Student: The target is a SpoVG family protein from candidate phyla bacteria: MISYISEIQIIPVKPKAGIIAFASFVLNKDLFLGSIAVVTRPTGGFRLLYPTHKSGTKNFSIYHPINKKCAQEIENVIIKKFEEVMTHDRYSCYDPS

The starting binder is a nanobody: QVQLQESGGGLVQAGGSLRLSCAASGTINSDNTFGWYRQAPGKEREFVAAIFSDGDTLYADSVKGRFTISRDNAKNTVYLQMNSLKPEDTAVYYCAVIEIAPDGFEVSLYWGQGTQVTVSS

Co-folded model of the target and the binder:
Amino acid sequence: MISYISEIQIIPVKPKAGIIAFASFVLNKDLFLGSIAVVTRPTGGFRLLYPTHKSGTKNFSIYHPINKKCAQEIENVIIKKFEEVMTHDRYSCYDPS
Amino acid sequence: QVQLQESGGGLVQAGGSLRLSCAASGTINSDNTFGWYRQAPGKEREFVAAIFSDGDTLYADSVKGRFTISRDNAKNTVYLQMNSLKPEDTAVYYCAVIEIAPDGFEVSLYWGQGTQVTVSS
């Protein structure tokens, strides 16, 4: 993995359809990537949902990682930051799915 | 499109108070969240407070009990009342609003230009 991930922002939202926050970051100090949903898992923990756009009957990916190593690194750093923002005294003691 | 304009920043002595305002212009859908974030020199932007469309609030631990977020939906304005200010609260404060599309997957995130808050010891 040679990607550099910085400026991670976590934007909490009212939980809806499993989505509890949105995230953004800067890739390699060059590319801002936003609108990543942080979603609860039924088995506990969190996953990411990358943005899509509807056009007629089709959903189009706006962007997504193209290899598993990159996807895992992005997920690891975003979820770590999310957990730092969401302390046990807020949403963290109860997972509203 | 949404435009955000912050006001109310300035210089204040430790222990003092300031009230920040953020006025949103343009059309904002009903599924929205306003937030305040801050960035001190040499640090990453950090979450301060959020207020959801139903009035529920969320605060960072560092400001709980000292800061209060509120909103006036008729004016599309959010406020941050900052009491018992400390030098470590010195930062540029940014207002943000996030709108979630009806399908739940598209978001629009808007940031203000920032307002400087300086707390002298």

How does it sit on the target?

Tutor: It has no reliably predicted placement. All the structures and outcomes we discuss are computed, not measured. Numbering runs sequentially along each chain, without an antibody scheme, and each trial is compared with the parent, the best design so far.

Student: Trial 1 makes Asp31Met in the binder's CDR1 loop and Asp56Phe in CDR2. What happens?

Tutor: The pair is predicted to strengthen binding, and this becomes the parent. A defined pose appears, with Phe56 packing against target Tyr94 and Met31 grazing target Lys16, both in target loops. Nonpolar side chains are easier to bury than aspartates, which may explain the gain, though neither substitution can take the credit alone.

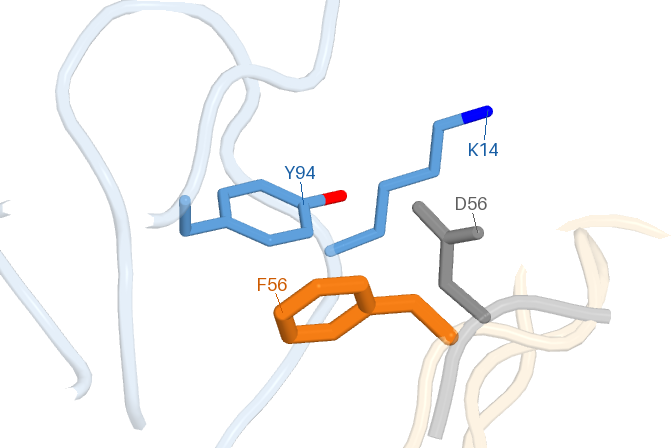
Asp56Phe near target Lys14 and Tyr94, with the old side chain gray, the new one orange and target residues blue. The close-ups each come from a single predicted structure, whose polar contacts are dashed; a bond that most other predictions lack is treated as absent in the text.

Student: What about trial 2, with Leu58Ala in CDR2 and Ile98Val and Gly104Ile in CDR3?

Tutor: Binding is predicted to weaken greatly, so the parent stays. There, Leu58 rests against target Pro12, Met86 and Arg90, Ile98 against target Ile11, Val13 and Phe22, and Gly104 skims target Ile19 and Phe22. The variant has no dependable pose. Shortening two side chains may leave gaps, while isoleucine may crowd the glycine's place.

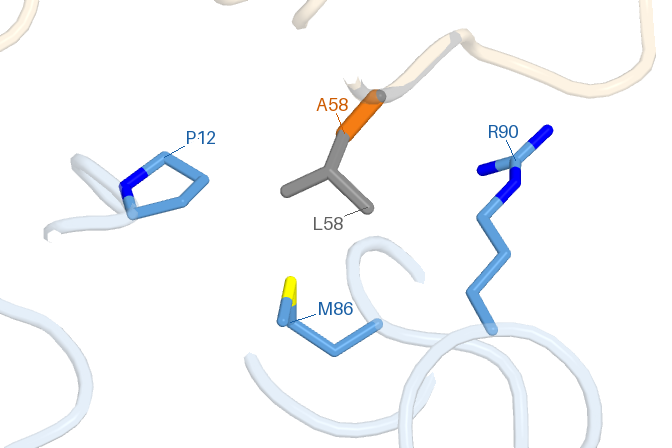
Leu58Ala, overlaid on the parent's pose, with target Pro12, Met86 and Arg90.

Student: Trial 3 pairs Phe56Gly with Ile98Arg.

Tutor: That is predicted to weaken binding sharply, and the placement becomes uncertain. Glycine removes the ring that meets target Tyr94, and arginine brings a charge to the nonpolar patch of target Ile11, Val13 and Phe22. Either could be costly.

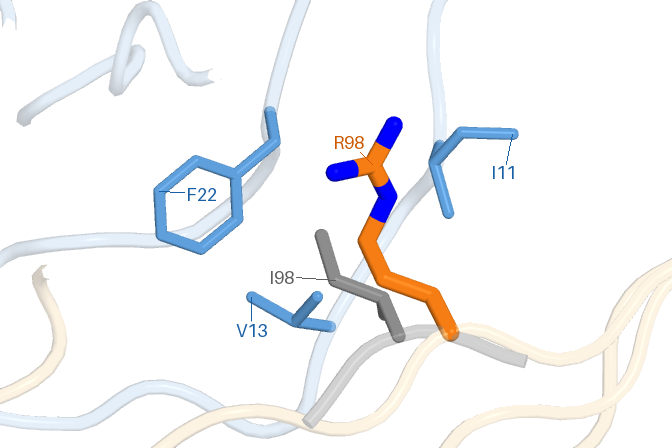
Ile98Arg with target Ile11, Val13 and Phe22.

Student: How do Asp54Pro, Ile100Phe and Gly104Arg fare in trial 4?

Tutor: They are predicted to weaken binding severely, leaving no clear pose. In the parent, CDR2's Asp54 forms a salt bridge with target Lys14, and CDR3's Ile100 lies against target Val13 and Phe22. Proline removes that charge pairing and restricts the backbone, while the two larger CDR3 residues may not fit.

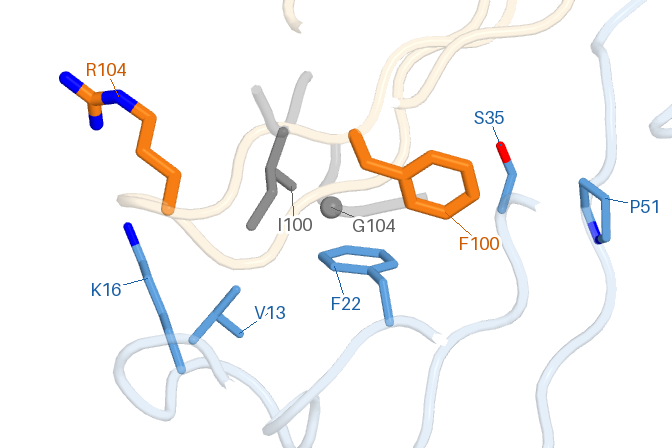
Ile100Phe and Gly104Arg with target Val13, Lys16, Phe22, Ser35 and Pro51.

Student: Trial 5 brings Phe52Arg and Tyr59Arg in CDR2, with Glu106Asp in CDR3.

Tutor: Predicted binding weakens greatly, and the binder cannot be placed with confidence. The parent's Phe52 nestles among target Pro12, Val13, Lys14 and Tyr94, Tyr59 brushes target Arg90, and Glu106 hydrogen-bonds to target His53. Both new arginines would lie near positive target residues, and the shorter aspartate might not reach the histidine.

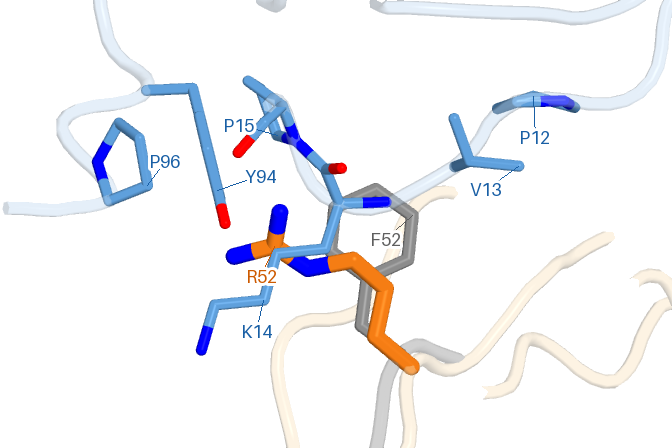
Phe52Arg, overlaid on the parent's pose, with target residues including Pro12, Val13, Lys14 and Tyr94.

Student: And trial 6, with Asp54Ser, Phe56Ile and Glu106Asp?

Tutor: This set is predicted to weaken binding by a wide margin, with no settled pose. Serine cannot keep the salt bridge to target Lys14, and isoleucine, although hydrophobic, offers target Tyr94 no flat ring. The share owed to Glu106Asp remains unknown.

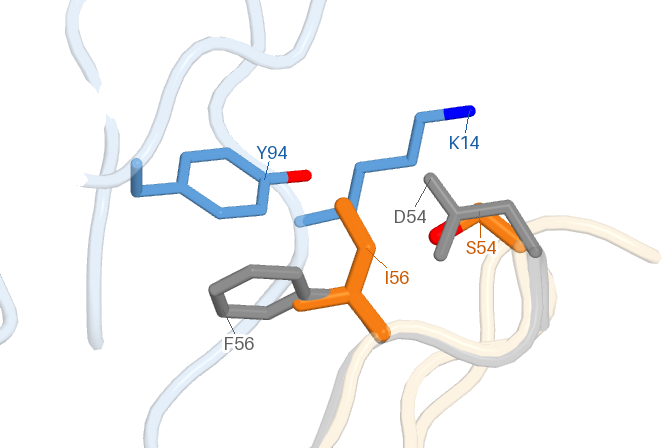
Asp54Ser and Phe56Ile, overlaid on the parent's pose, with target Lys14 and Tyr94.

Student: Trial 7 has one substitution in each CDR: Thr33Val, Phe52Tyr and Phe105Ile.

Tutor: Together they are predicted to weaken binding drastically. In the parent, Thr33 lightly contacts target Pro12 through Lys14, the stretch that Phe52 covers, and Phe105 leans on target Leu49. Removing one hydroxyl and adding another could upset a close fit, as could losing the ring at 105, but there is no reliable pose to show which.

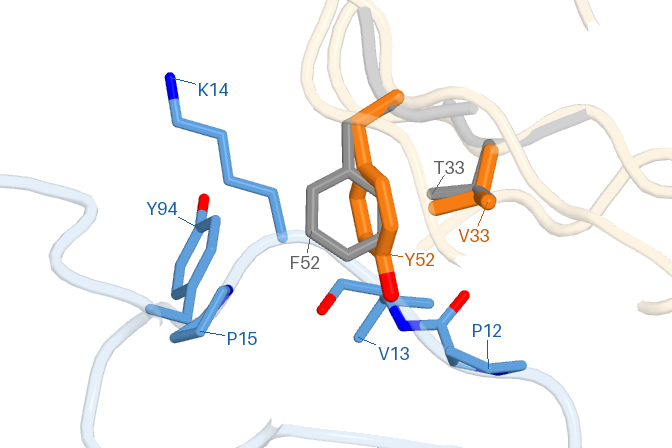
Phe52Tyr and Thr33Val, overlaid on the parent's pose, with target Pro12 through Pro15 and Tyr94.

Student: What comes of Tyr59Arg with Leu109Asp in trial 8?

Tutor: A large weakening of binding is predicted, and the pose is lost. Leu109, in CDR3, just reaches target Ile11 on a strand, where aspartate would put a charge beside a nonpolar side chain. Arg59 may also repel target Arg90.

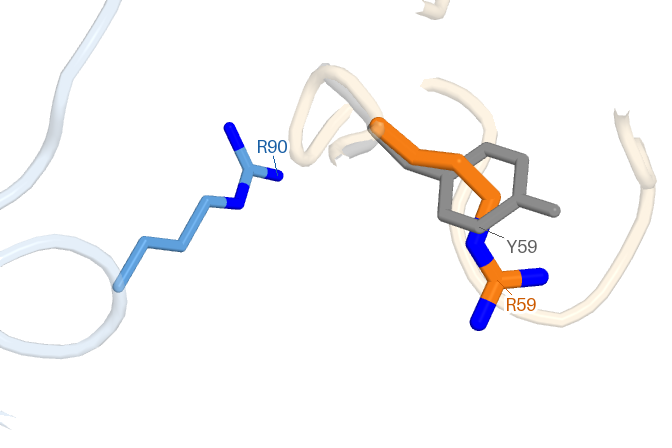
Tyr59Arg, overlaid on the parent's pose, with target Arg90.

Student: Trial 9 combines Tyr59Arg with Ile98Tyr instead.

Tutor: This too is predicted to weaken binding greatly, without a trustworthy placement. Tyrosine may be too bulky or polar for Ile98's spot against target Ile11, Val13 and Phe22. Since Tyr59Arg appears in other poor variants, we cannot blame position 98 alone.

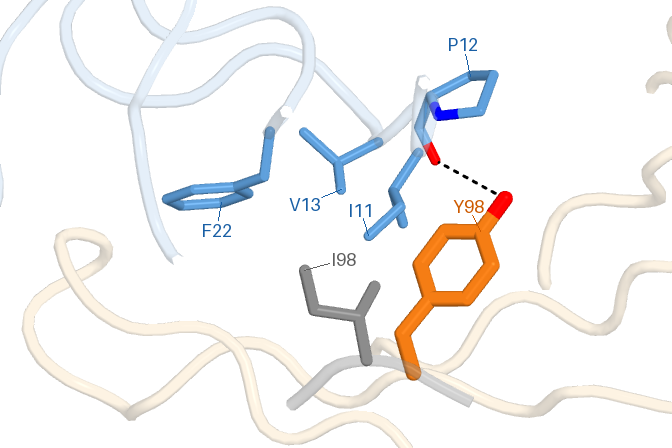
Ile98Tyr with target Ile11, Pro12, Val13 and Phe22.

Student: What do Phe52Pro, Phe56Glu and Glu99Val do in trial 10?

Tutor: They are predicted to weaken binding steeply, and no firm pose emerges. Both rings that meet target Tyr94 are gone, and proline may distort CDR2. Glu99, in CDR3, has no lasting target contact in the parent, so the lost rings seem the likelier cause.

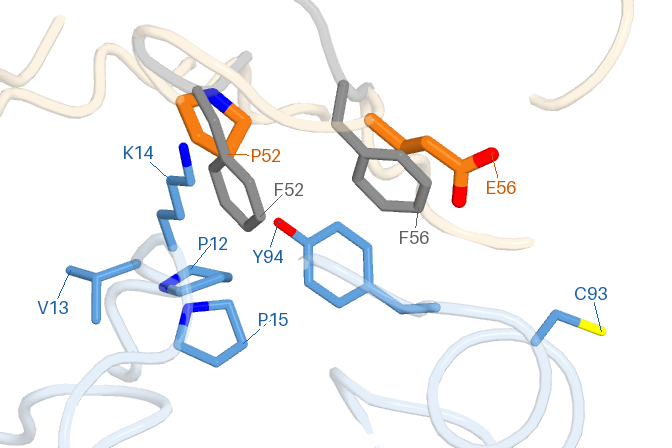
Phe52Pro and Phe56Glu, overlaid on the parent's pose, with target Pro12 through Pro15, Cys93 and Tyr94.

Student: Trial 11 makes Phe52Leu, Leu58Gln and Leu109Lys.

Tutor: Modelled binding weakens a great deal, and the arrangement is unresolved. Leucine keeps position 52 nonpolar but offers less surface. Glutamine and lysine bring polar groups to where the parent's leucines meet target Pro12, Met86 and Ile11, plausibly eroding hydrophobic contact.

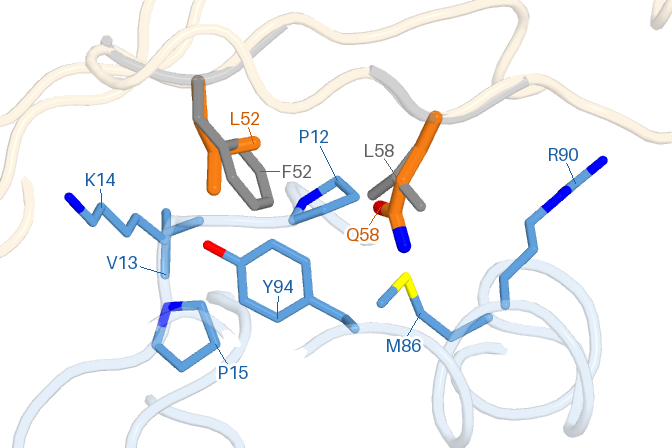
Phe52Leu and Leu58Gln, overlaid on the parent's pose, with target Pro12 through Pro15, Met86, Arg90 and Tyr94.

Student: How about Asp54Asn, Ile100Ala and Val107Thr in trial 12?

Tutor: Binding is predicted to weaken sharply, with no convincing pose. Asparagine resembles aspartate but lacks the charge that pairs with target Lys14. Alanine offers less to target Val13 and Phe22, and threonine adds a hydroxyl where CDR3's Val107 meets target Phe22 and Ser35. These losses may add up.

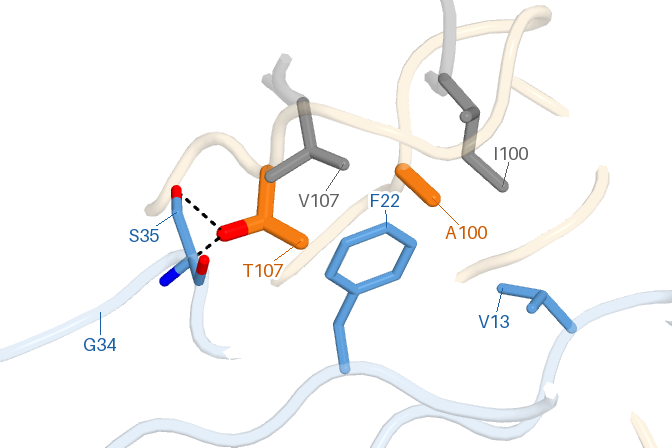
Val107Thr and Ile100Ala with target Val13, Phe22, Gly34 and Ser35.

Student: Trial 13 brings Ser53Asp, Leu58Phe and Glu106Asn.

Tutor: These are predicted to strengthen binding, giving a new parent. Ser53 has no steady target partner, whereas Asp53 forms a salt bridge with target Lys14. Phe58 keeps the leucine's packing with target Met86 and Arg90, but not Pro12. Asn106 gives up the hydrogen bond to target His53 and grazes target Thr52. Packing is also lost between binder Tyr37 and target Ile11, and between binder Ile98 and target Val13. The added charge pair or the broader ring may outweigh those losses.

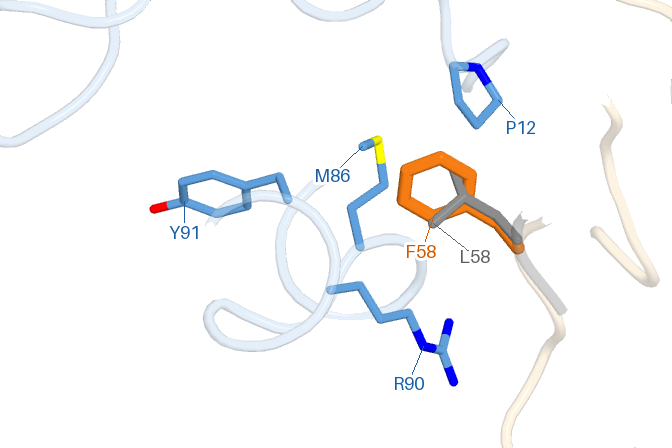
Leu58Phe with target Pro12, Met86, Arg90 and Tyr91.

Student: What follows from Ala50Tyr, Phe52Val and Asn106Gln in trial 14?

Tutor: They are predicted to weaken binding severely, so the trial 13 parent stays. Its small Ala50, in CDR2, sits against target Pro12, where tyrosine may clash. Valine probably cannot span Phe52's site, and glutamine lengthens the side chain beside target Thr52. The variant's own contacts are too uncertain to read.

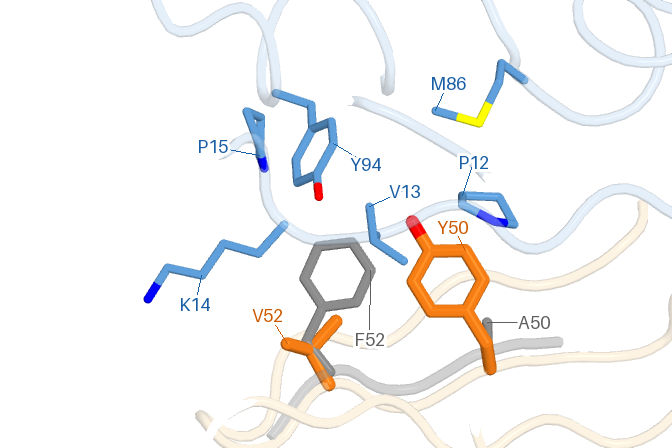
Phe52Val and Ala50Tyr with target Pro12 through Pro15, Met86 and Tyr94.

Student: Trial 15 makes Glu99Leu, Asp103Asn and Ser108Arg, all in CDR3.

Tutor: The combination is predicted to strengthen binding and becomes the parent. None of these positions steadily touches the target before or after, so their contacts do not explain it. Binder Asn106 does gain a hydrogen bond to the backbone of target Thr52, perhaps because the loop, now less negative, settles differently.

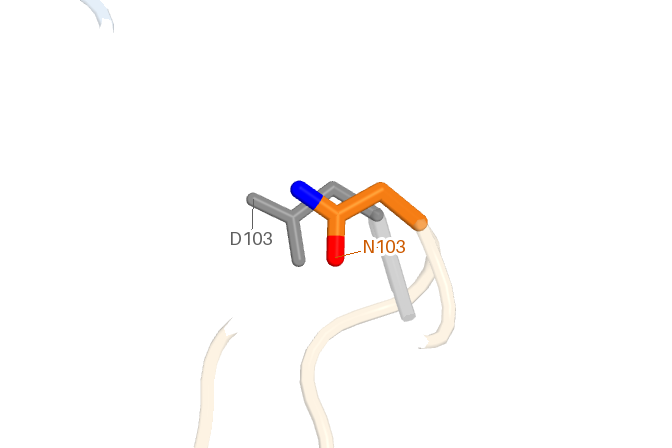
Asp103Asn, with no target residue near enough to be drawn.

Student: And Phe34Met, Phe56Glu and Phe105Arg in trial 16?

Tutor: They are predicted to weaken binding and are not kept. Position 34, in CDR1, has no steady target contact either way. Glu56 loses the packing with target Tyr94, and binder Phe52 and Asp54 lose their contacts with it too. Phe105 covers target Ile19, Ala37, Leu49 and Pro51, while Arg105 keeps only Ile19 and adds a hydrogen bond to the backbone of target Tyr50. Binder Met31 also stops packing against target Lys16. The new bond apparently cannot repay so much lost contact.

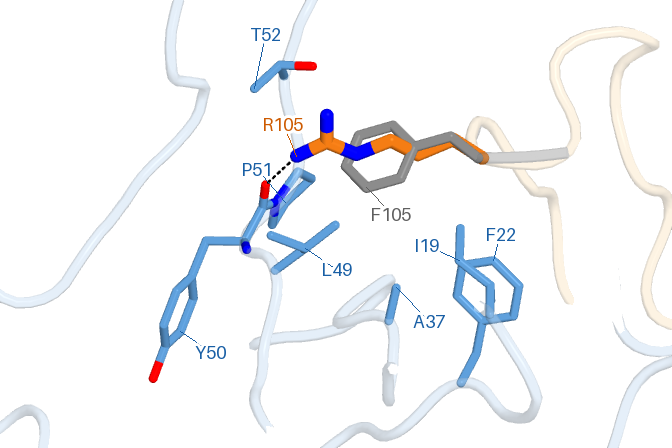
Phe105Arg with target residues including Ile19, Ala37, Leu49, Tyr50 and Pro51.

Student: Which design is best overall?

Tutor: The one from trial 15, which also carries the substitutions from trials 1 and 13. It is predicted to bind far better than the start, with moderate confidence in its interface. Its sequence is: QVQLQESGGGLVQAGGSLRLSCAASGTINSMNTFGWYRQAPGKEREFVAAIFDDGFTFYADSVKGRFTISRDNAKNTVYLQMNSLKPEDTAVYYCAVILIAPNGFNVRLYWGQGTQVTVSS

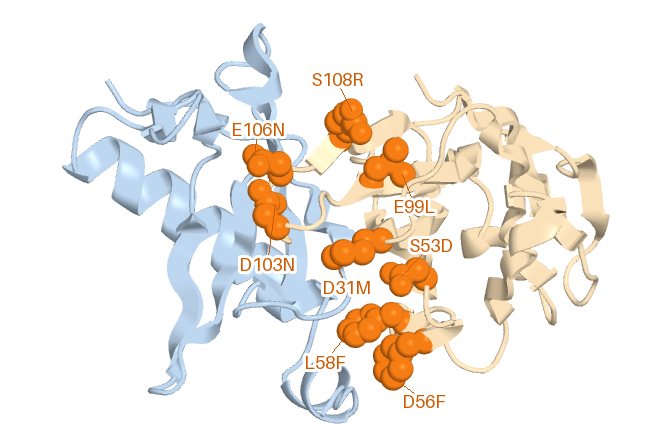
The whole final complex, with the target pale blue, the binder pale orange and side chains that differ from the start as orange spheres.

Student: So what does this target want from a binder?

Tutor: The predictions favor broad nonpolar packing. In CDR2, that means phenylalanine at 52 against target Pro12 through Lys14 and Tyr94, at 56 against target Tyr94, and at 58 against target Met86 and Arg90, with a small Ala50 by target Pro12. In CDR3, they favor aliphatic Ile98, Ile100, Val107 and Leu109 over target Ile11, Val13 and Phe22, and Phe105 on the patch around target Leu49. CDR1's Met31 adds packing against target Lys16.

Polar contacts complete the modelled site. Acidic Asp54 pairs with target Lys14, although Asp53's bridge is not among the final contacts, and binder Thr33 and Asn106 hydrogen-bond to the target backbone. The framework takes part too: Tyr37, Glu44 and Arg45 hydrogen-bond to target Ile10, Glu7 and Gln9, Phe47 meets target Pro12 and Val85, and Asp61 pairs with target Arg90.

The predictions disfavor replacing the binder's phenylalanines at 52, 56 or 105, removing the charge at 54, resizing 98 or 100, adding bulk at 50 or 104, putting arginine at 59, or charging 109. Because the substitutions come in groups, each of these preferences is an inference.